# Mutations in a minibinder against a Crp family regulator

The starting design was an 81-residue minibinder that lay with its first and third helices against a Crp family transcriptional regulator from Lentilactobacillus senioris.

Target sequence: MELTLKQQNLLAKMQQQPEFSALSPSELTQIAEQTRLKNYQRGELLFDQGTPRNWFYFVVSGLVRLFHRNVDGLERFYAFRHRNGVLPLVGMLTNNDYAYVAEASTMVEVAAIPMSCYEQIVRANPAGLANLVRAMGEVIDLTENELQLMVTNNAKERLRQAIWFVAKQIGELDKKNQQVIINYPIAITEWAQISATSRETTSQVLQELKRQGQITYEQKCLTILNVDIDDWLSS

Starting design: NDDGRREVQRQARELLRQVKAFKRKVLNGERPTSRDFDDVFDAYNRVYDALDRYGREGRLTRRLRRALDRLYDYLEAVRRR

Predicted complex (target, then binder):
């Protein structure tokens, strides 16, 4: 099959990622042949919790919010994904259904790959499988974050931890100004969910961090100020 | 209340230690042994037991249970590989 220029550019970006980098040219071509480009408006679901896990997604642009929804309708933050990230990683190879909700927080473009196509290829490629299992280790990082929140009694420290956690996922380092920019709007209610802190306390702590010159927070976009570059790069 | 919270936190710190050790092996390309899995699962079970015994309904408790469920699924996926 001959690939379009758009498909070629997509595969080049995908091949730079661990979930695809060990796949052969023929395996990548099989994926490209079955891949569909999709767009989502802010608020639309890429997938819903408990529905059949039929698609593997590569994010081309935009911000995706991942959360778990309780029976009472309450949302519990899990993670963000943006460009070059994949969805899902939780439940790959084992679960029939999506374990969480994926919602577009901005306009989002993704490459949607049939899950059966991707998993069949990876199961037959030992290096690809090893890379996928390593990428699924993100679950370990998320678990570490939750355990750390559980053992942190101080709300200000929980919010600092949450800010760092999100910044490592979707932040952009500005070495010249020693800052990290989270260039997506994240509301106070979202920071409260992420830090496991009430909205009122979260608002108070954000104002305190702003007064102390540790962050800016304008139009819901947070920037971390005075970042130790070596500490950022080594974490 | 304070005793129960402290016990959940104590078990959570132990699981955190075990999870970090397991992660280092996976990131270094090492194949985890049966003992590596047992150590993490033992710590996982102790946190879950502490949550069942002492955990109060709340934001952190529900989040931790979900994180434990995700950890379980991941460890099983790695083991079955």
């Amino acid at each position: 099959m001959e690939l379009t220029l758009k498909q070629q550019n997509l595969l080049a970006k995908m091949q730079q990622q661990p979930e695809f980098s060990a796949l052969s040219p023929s395996e990548l071509t099989q994926i490209a042949e079955q891949t569909r480009l999709k767009n989502y408006q802010r608020g639309e679901l890429l997938f819903d919790q408990g529905t059949p896990r039929n698609w593997f997604y590569f994010v081309v642009s935009g911000l995706v919010r991942l959360f778990h929804r309780n029976v009472d309708g309450l949302e519990r933050f899990y993670a963000f994904r943006h460009r070059n990230g994949v969805l899902p990683l939780v439940g790959m190879l084992t679960n029939n259904d999506y374990a969480y909700v994926a919602e577009a927080s901005t306009m989002v473009e993704v490459a949607a790959i049939p899950m059966s196509c991707y998993e069949q290829i990876v199961r037959a490629n030992p290096a690809g499988l090893a890379n996928l299992v390593r990428a699924m280790g993100e679950v370990i990082d998320l678990t570490e974050n939750e355990l750390q929140l559980m053992v942190t009694n101080n709300a200000k420290e929980r919010l600092r931890q949450a800010i760092w956690f999100v910044a490592k996922q979707i932040g952009e380092l500005d070495k010249k100004n020693q800052q990290v920019i989270i260039n997506y709007p994240i509301a106070i209610t979202e920071w409260a969910q992420i830090s496991a802190t009430s909205r009122e306390t979260t608002s108070q702590v954000l104002q305190e961090l702003k007064r102390q010159g540790q962050i800016t927070y304008e139009q819901k976009c947070l920037t971390i100020l005075n970042v130790d570059i070596d500490d950022w790069l080594s974490s | 209340n304070d005793d129960g919270r402290r016990e959940v936190q104590r078990q959570a710190r132990e699981l955190l230690r075990q999870v970090k050790a397991f992660k280092r092996k996976v990131l270094n390309g090492e194949r985890p042994t049966s003992r590596d899995f047992d150590d993490v699962f033992d710590a996982y079970n102790r946190v879950y037991d502490a949550l069942d015994r002492y955990g109060r309904e709340g934001r952190l408790t529900r989040r931790l249970r979900r994180a434990l469920d995700r950890l379980y699924d991941y460890l099983e996926a790695v083991r079955r590989r």

Binder helix 1 followed a helical stretch of the target, placing Val8, Leu15, Leu16 and Val19 along a largely nonpolar strip that included target Ile140, Leu147 and Met150. Binder Lys23 formed salt bridges with target Asp141 and Glu144. From helix 3, Arg63 paired with target Glu146, and Tyr74 lay across target Met136, Gly137, Val139 and Ile140. All structures and binding outcomes here are predictions, and experiments might show otherwise.

## 1. Ala12Leu/Arg62His

Ala12Leu/Arg62His made the modelled interaction much weaker, and the starting design remained the incumbent. In helix 1, Ala12 had grazed target Leu147, Met150 and Val151; in helix 3, Arg62 had sat near the similarly charged target Arg76. The mutant could not be placed reliably. Leucine may have crowded a tight space, but neither mutation was tested alone.

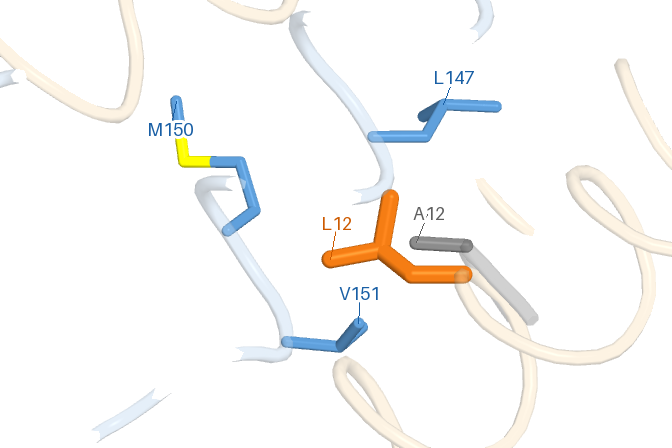
Ala12Leu with target Leu147, Met150 and Val151, showing the old side chain in gray, the new in orange and target residues in blue. The close-ups each come from a single predicted structure, whose polar contacts are dashed; the text goes by what most predictions agree on, which may be fewer bonds.

## 2. Arg63Gln

With Arg63Gln the modelled interaction became weaker, so arginine stayed. Glutamine still rested against target Arg76 but lost the salt bridge to Glu146 and the hydrogen bonds to the target backbone at Gln193 and Ile194. This helix 3 site probably needed arginine's charge and reach.

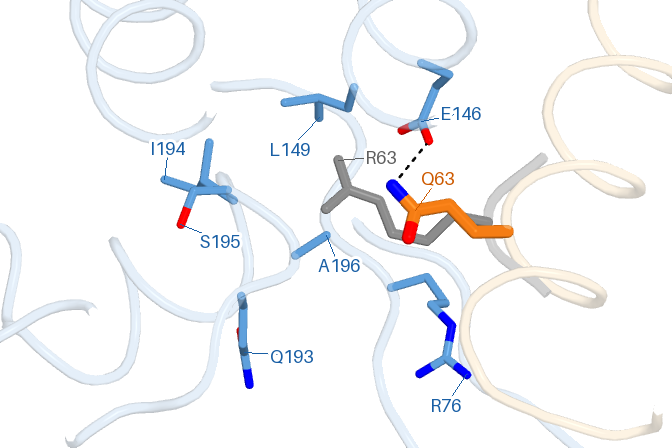
Arg63Gln among target residues including Arg76, Glu146, Gln193 and Ile194.

## 3. Arg5Tyr

Arg5Tyr strengthened the modelled interaction and was carried forward. Early in helix 1, arginine's hydrogen bond to target Asn153 gave way to tyrosine packing against target Met150. Aromatic rings pair well with methionine, which plausibly outweighed the lost polar contact.

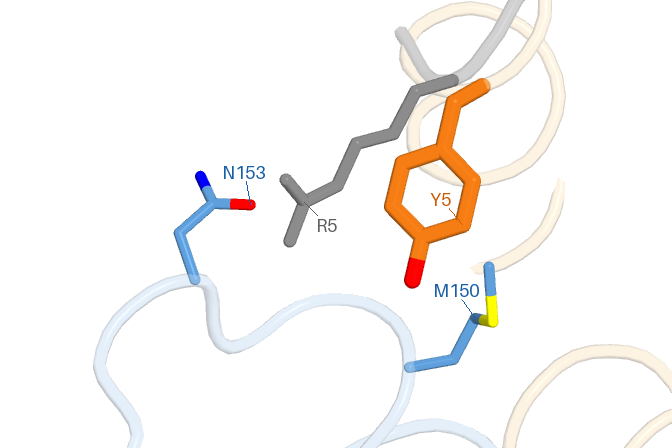
Arg5Tyr beside target Met150 and Asn153.

## 4. Asp73Gln

Asp73Gln left the modelled interaction essentially unchanged and was not kept. Neither side chain at this helix 3 position made a lasting contact with the target, which likely explains why removing the charge mattered little.

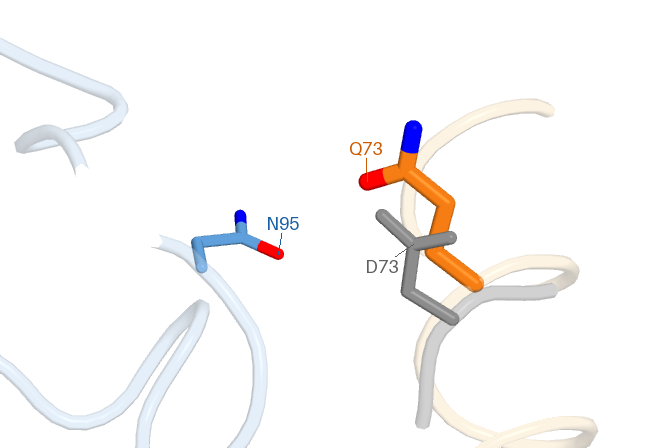
Asp73Gln with target Asn95.

## 5. Leu60Val/Thr61Trp

The modelled interaction was much weaker for Leu60Val/Thr61Trp, and the pair was discarded. In helix 3, Leu60 had reached target Leu149, Met150 and Ala196, whereas valine reached only Met150. Tryptophan touched that methionine, as threonine had. Binder Tyr5, Lys23 and Leu64 also lost packing, suggesting a wider disturbance that this mutant alone could not assign to either mutation.

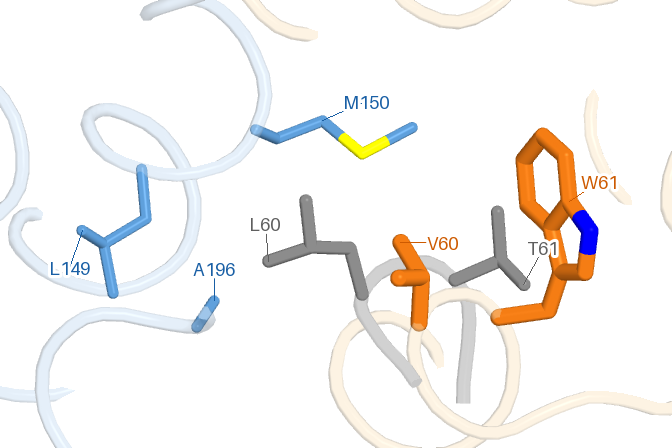
Leu60Val/Thr61Trp with target Leu149, Met150 and Ala196.

## 6. Val19Leu

Val19Leu weakened the modelled interaction, and the incumbent stood. Leucine kept valine's contacts with target Ile140 and Glu144 and added Thr143. Further along helix 1, Phe22 and Val26 gained packing, but binder Lys20 and Lys23 no longer packed against target Glu144, nor binder Leu60 against target Leu149. These mixed changes did not clearly explain the result.

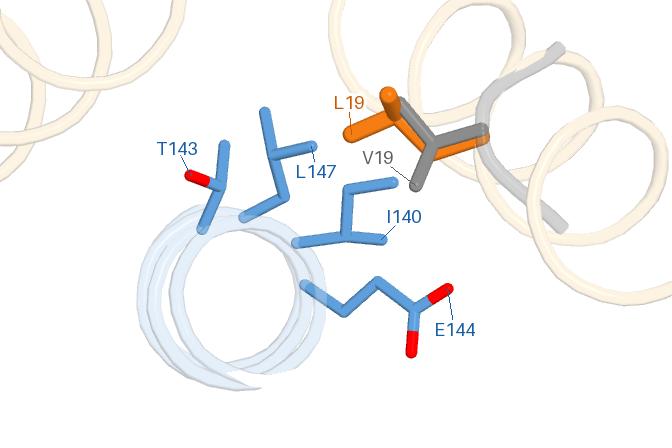
Val19Leu with target Ile140, Thr143, Glu144 and Leu147.

## 7. Leu15Met

Leu15Met produced a much weaker modelled interaction and was dropped. Leucine in helix 1 had rested on target Leu147; methionine found no stable partner, and the binder shifted. Although new packing appeared elsewhere, binder Gln9 lost its hydrogen bonds to target Met150 and Asn153, and binder Arg13 left target Val151. The branched leucine may have held the helix in register better than flexible methionine could.

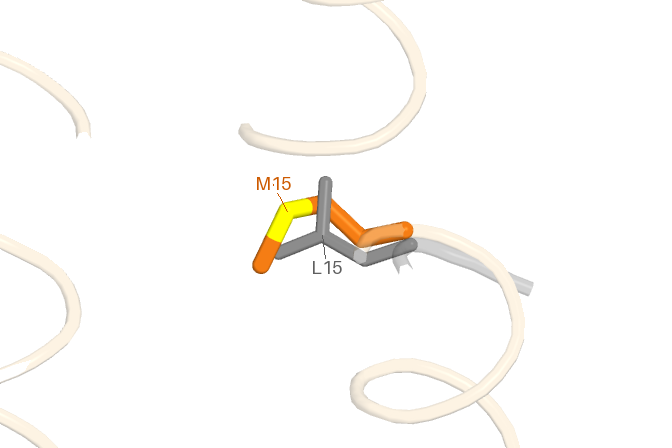
Leu15Met, with the old binder laid onto the new pose and no target residue near enough to draw.

## 8. Leu60Val

Leu60Val alone made the modelled interaction weaker and was not retained. The shorter side chain again kept target Met150 while losing Leu149 and Ala196, so insufficient reach was a likely cause. The decline was smaller than in mutant 5, implying that Thr61Trp had added a penalty there.

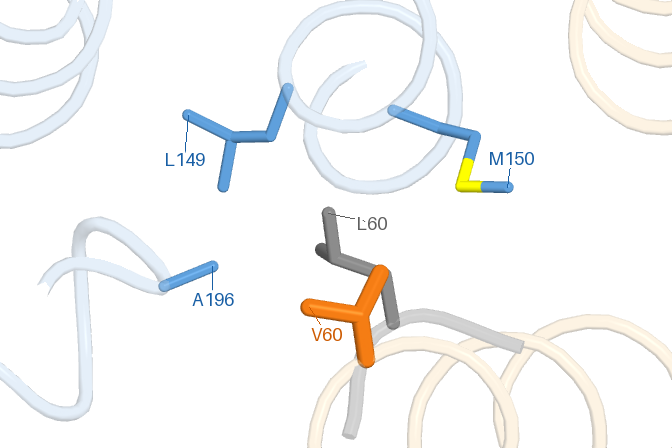
Leu60Val beside target Leu149, Met150 and Ala196.

## 9. Ala77Phe

The modelled interaction grew stronger with Ala77Phe, and this mutant became the incumbent. Late in helix 3, alanine had only brushed target Thr94 and Met136. Phenylalanine settled against both, as well as target Leu93 and Val133, apparently covering a mostly nonpolar patch beyond a methyl group's reach. Hydrogen bonds also appeared from the binder's Ala67 backbone to target Thr143 and from binder Arg70 to target His68.

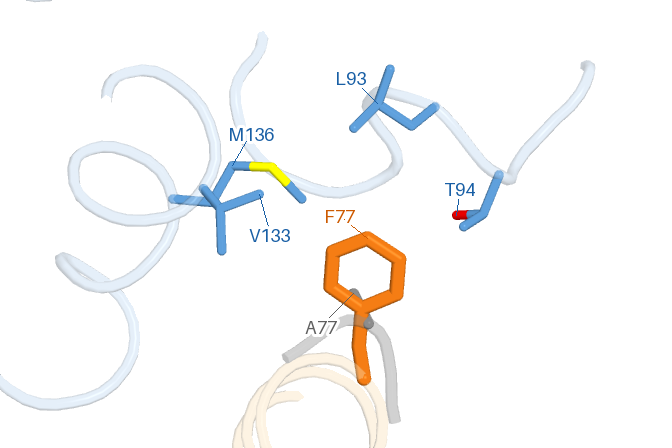
Ala77Phe with target Leu93, Thr94, Val133 and Met136.

## 10. Val19Leu/Arg62Asp

Val19Leu/Arg62Asp gave a stronger modelled interaction, and both mutations were carried forward. Leu19 packed against target Ile140, Thr143 and Glu144, where the incumbent's valine had made only glancing contacts. Asp62 replaced a like-charge encounter with a salt bridge to target Arg76 and hydrogen-bonded to target Asn70. Since Val19Leu alone had been unfavorable, the charge reversal was a plausible explanation, but Arg62Asp was never isolated and the incumbent had changed in between.

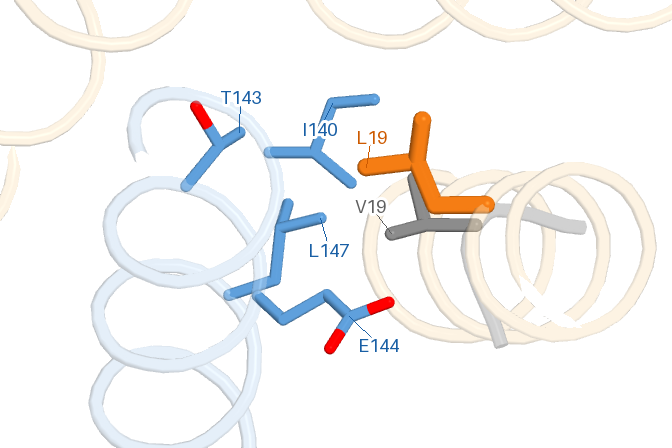
Val19Leu among target Ile140, Thr143, Glu144 and Leu147.

## 11. Arg59Glu

After Arg59Glu the modelled interaction was about as strong as before, and arginine stayed. Glutamate removed a positive charge from helix 3 near target Arg76 and still packed against that residue and target Ala196. However, it formed no salt bridge and gave up hydrogen bonds to the target backbone at Ala192 and Thr197. Gain and loss may have cancelled.

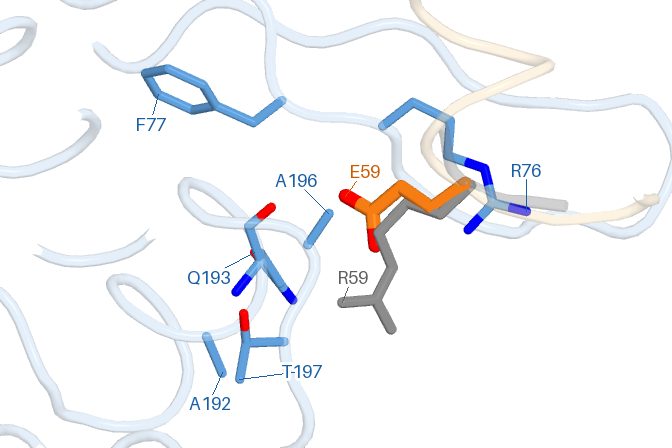
Arg59Glu with target residues including Arg76, Ala192, Ala196 and Thr197.

## 12. Phe22Trp

Phe22Trp made no appreciable difference to the modelled interaction and was set aside. Either ring, projecting from helix 1, lay against target Ile140. Binder Lys23 and Arg70 gained packing, while binder Leu71 lost its contact with Ile140. The larger ring seemed to find no additional surface to cover.

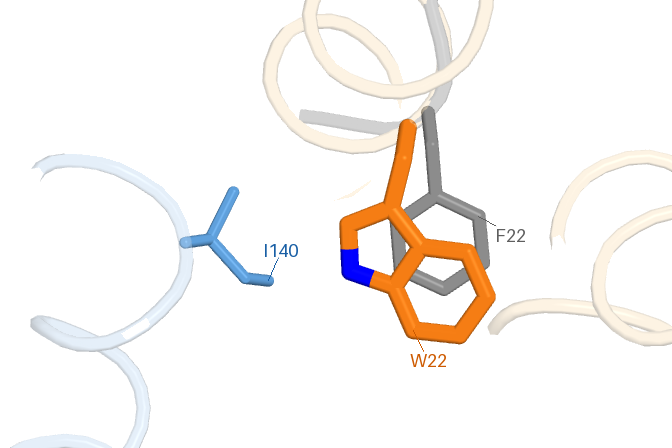
Phe22Trp beside target Ile140.

## 13. Leu19Val/Arg70Glu

The modelled interaction held roughly steady with Leu19Val/Arg70Glu, and neither mutation was adopted. Valine in helix 1 again touched the target only lightly. In helix 3, Glu70 preserved arginine's packing against target Tyr78 and Val90 and added hydrogen bonds to target His68 and Tyr78. The mutations may have offset each other, or both may have been neutral.

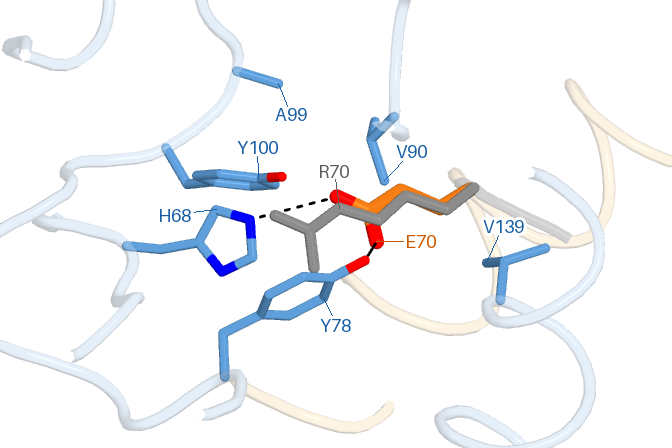
Arg70Glu with target residues including His68, Tyr78 and Val90.

## 14. Leu60Ile

Leu60Ile left the modelled interaction about the same, so leucine remained. Isoleucine lost target Leu149 but, unlike valine, still reached Ala196 as well as Met150. This suggested that spanning target Met150 and Ala196 mattered more than touching Leu149.

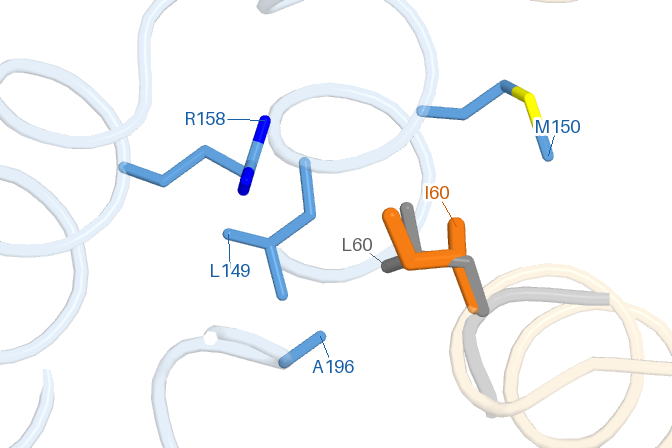
Leu60Ile with target Leu149, Met150, Arg158 and Ala196.

## 15. Leu60Tyr/Tyr74Asp

Leu60Tyr/Tyr74Asp greatly weakened the modelled interaction and was discarded. No dependable bound arrangement emerged after these helix 3 mutations. Tyr74 had covered target Val133, Met136, Gly137, Val139 and Ile140 while hydrogen-bonding to the Val133 backbone, and a small, charged aspartate would be expected to suit that surface poorly. Tyrosine might also have crowded the space held by Leu60, so the cause remained unresolved.

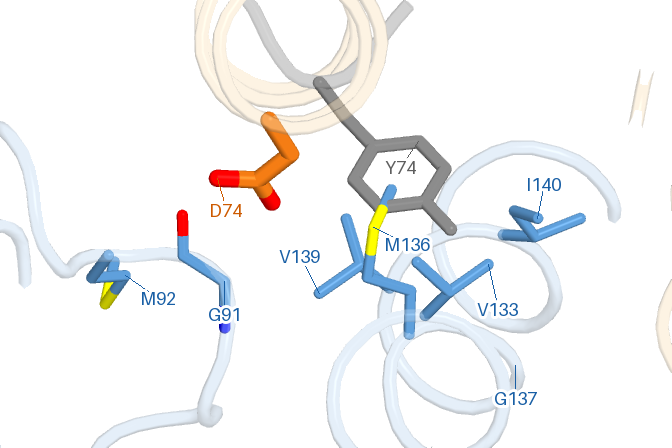
Tyr74Asp with target residues including Val133, Met136, Gly137, Val139 and Ile140.

## 16. Arg66His

With Arg66His the modelled interaction was effectively unaltered, and the incumbent was kept. Histidine in helix 3 maintained packing against target His68 and also reached target Tyr78, which binder Arg70 ceased to touch. One contact may simply have replaced another.

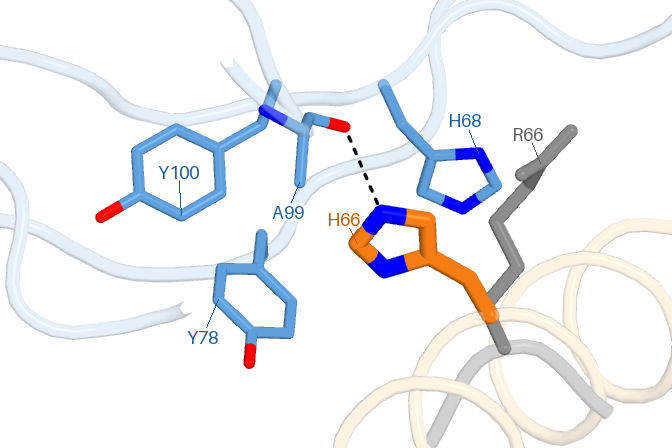
Arg66His with target His68, Tyr78, Ala99 and Tyr100.

## Final design and target preferences

The best design was mutant 10, carrying Arg5Tyr/Val19Leu/Arg62Asp/Ala77Phe. Its modelled interaction was much stronger than that of the starting design, and its interface was predicted with confidence.

Final design: NDDGYREVQRQARELLRQLKAFKRKVLNGERPTSRDFDDVFDAYNRVYDALDRYGREGRLTDRLRRALDRLYDYLEFVRRR

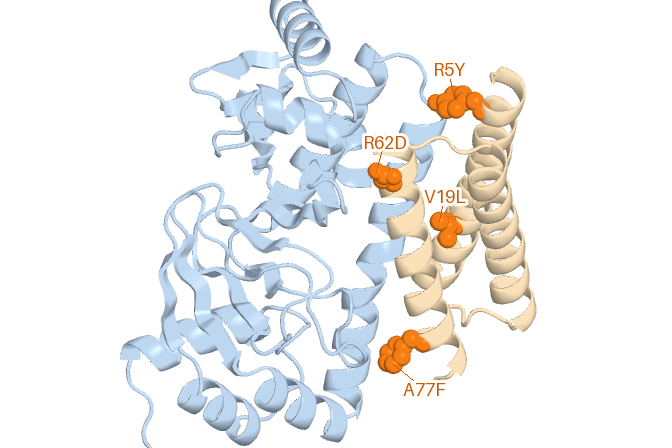
The final complex, with the target in pale blue, the binder in pale orange and the side chains that differ from the start as orange spheres.

The predictions favored a nonpolar core along the target helix, with aromatic residues at either end: binder Tyr5 against target Met150, and binder Phe77 against target Leu93, Thr94 and Val133. Between them, they favored leucine at binder position 15 against target Leu147, and leucine or isoleucine at position 60 spanning target Met150 and Ala196. Binder Tyr74 made broad contact, though its contribution was not isolated. Around this core, the predictions favored complementary charges: binder Arg63 with target Glu146 and, less certainly, binder Asp62 with target Arg76.

The mutations tried at binder positions 22, 59, 66 and 73 were tolerated, and leucine at 19 showed no benefit alone. The predictions argued against methionine at 15, a shorter side chain at 60 and glutamine at 63. On the more limited evidence of paired mutations, they also discouraged added bulk at 12 or 61 and aspartate at 74.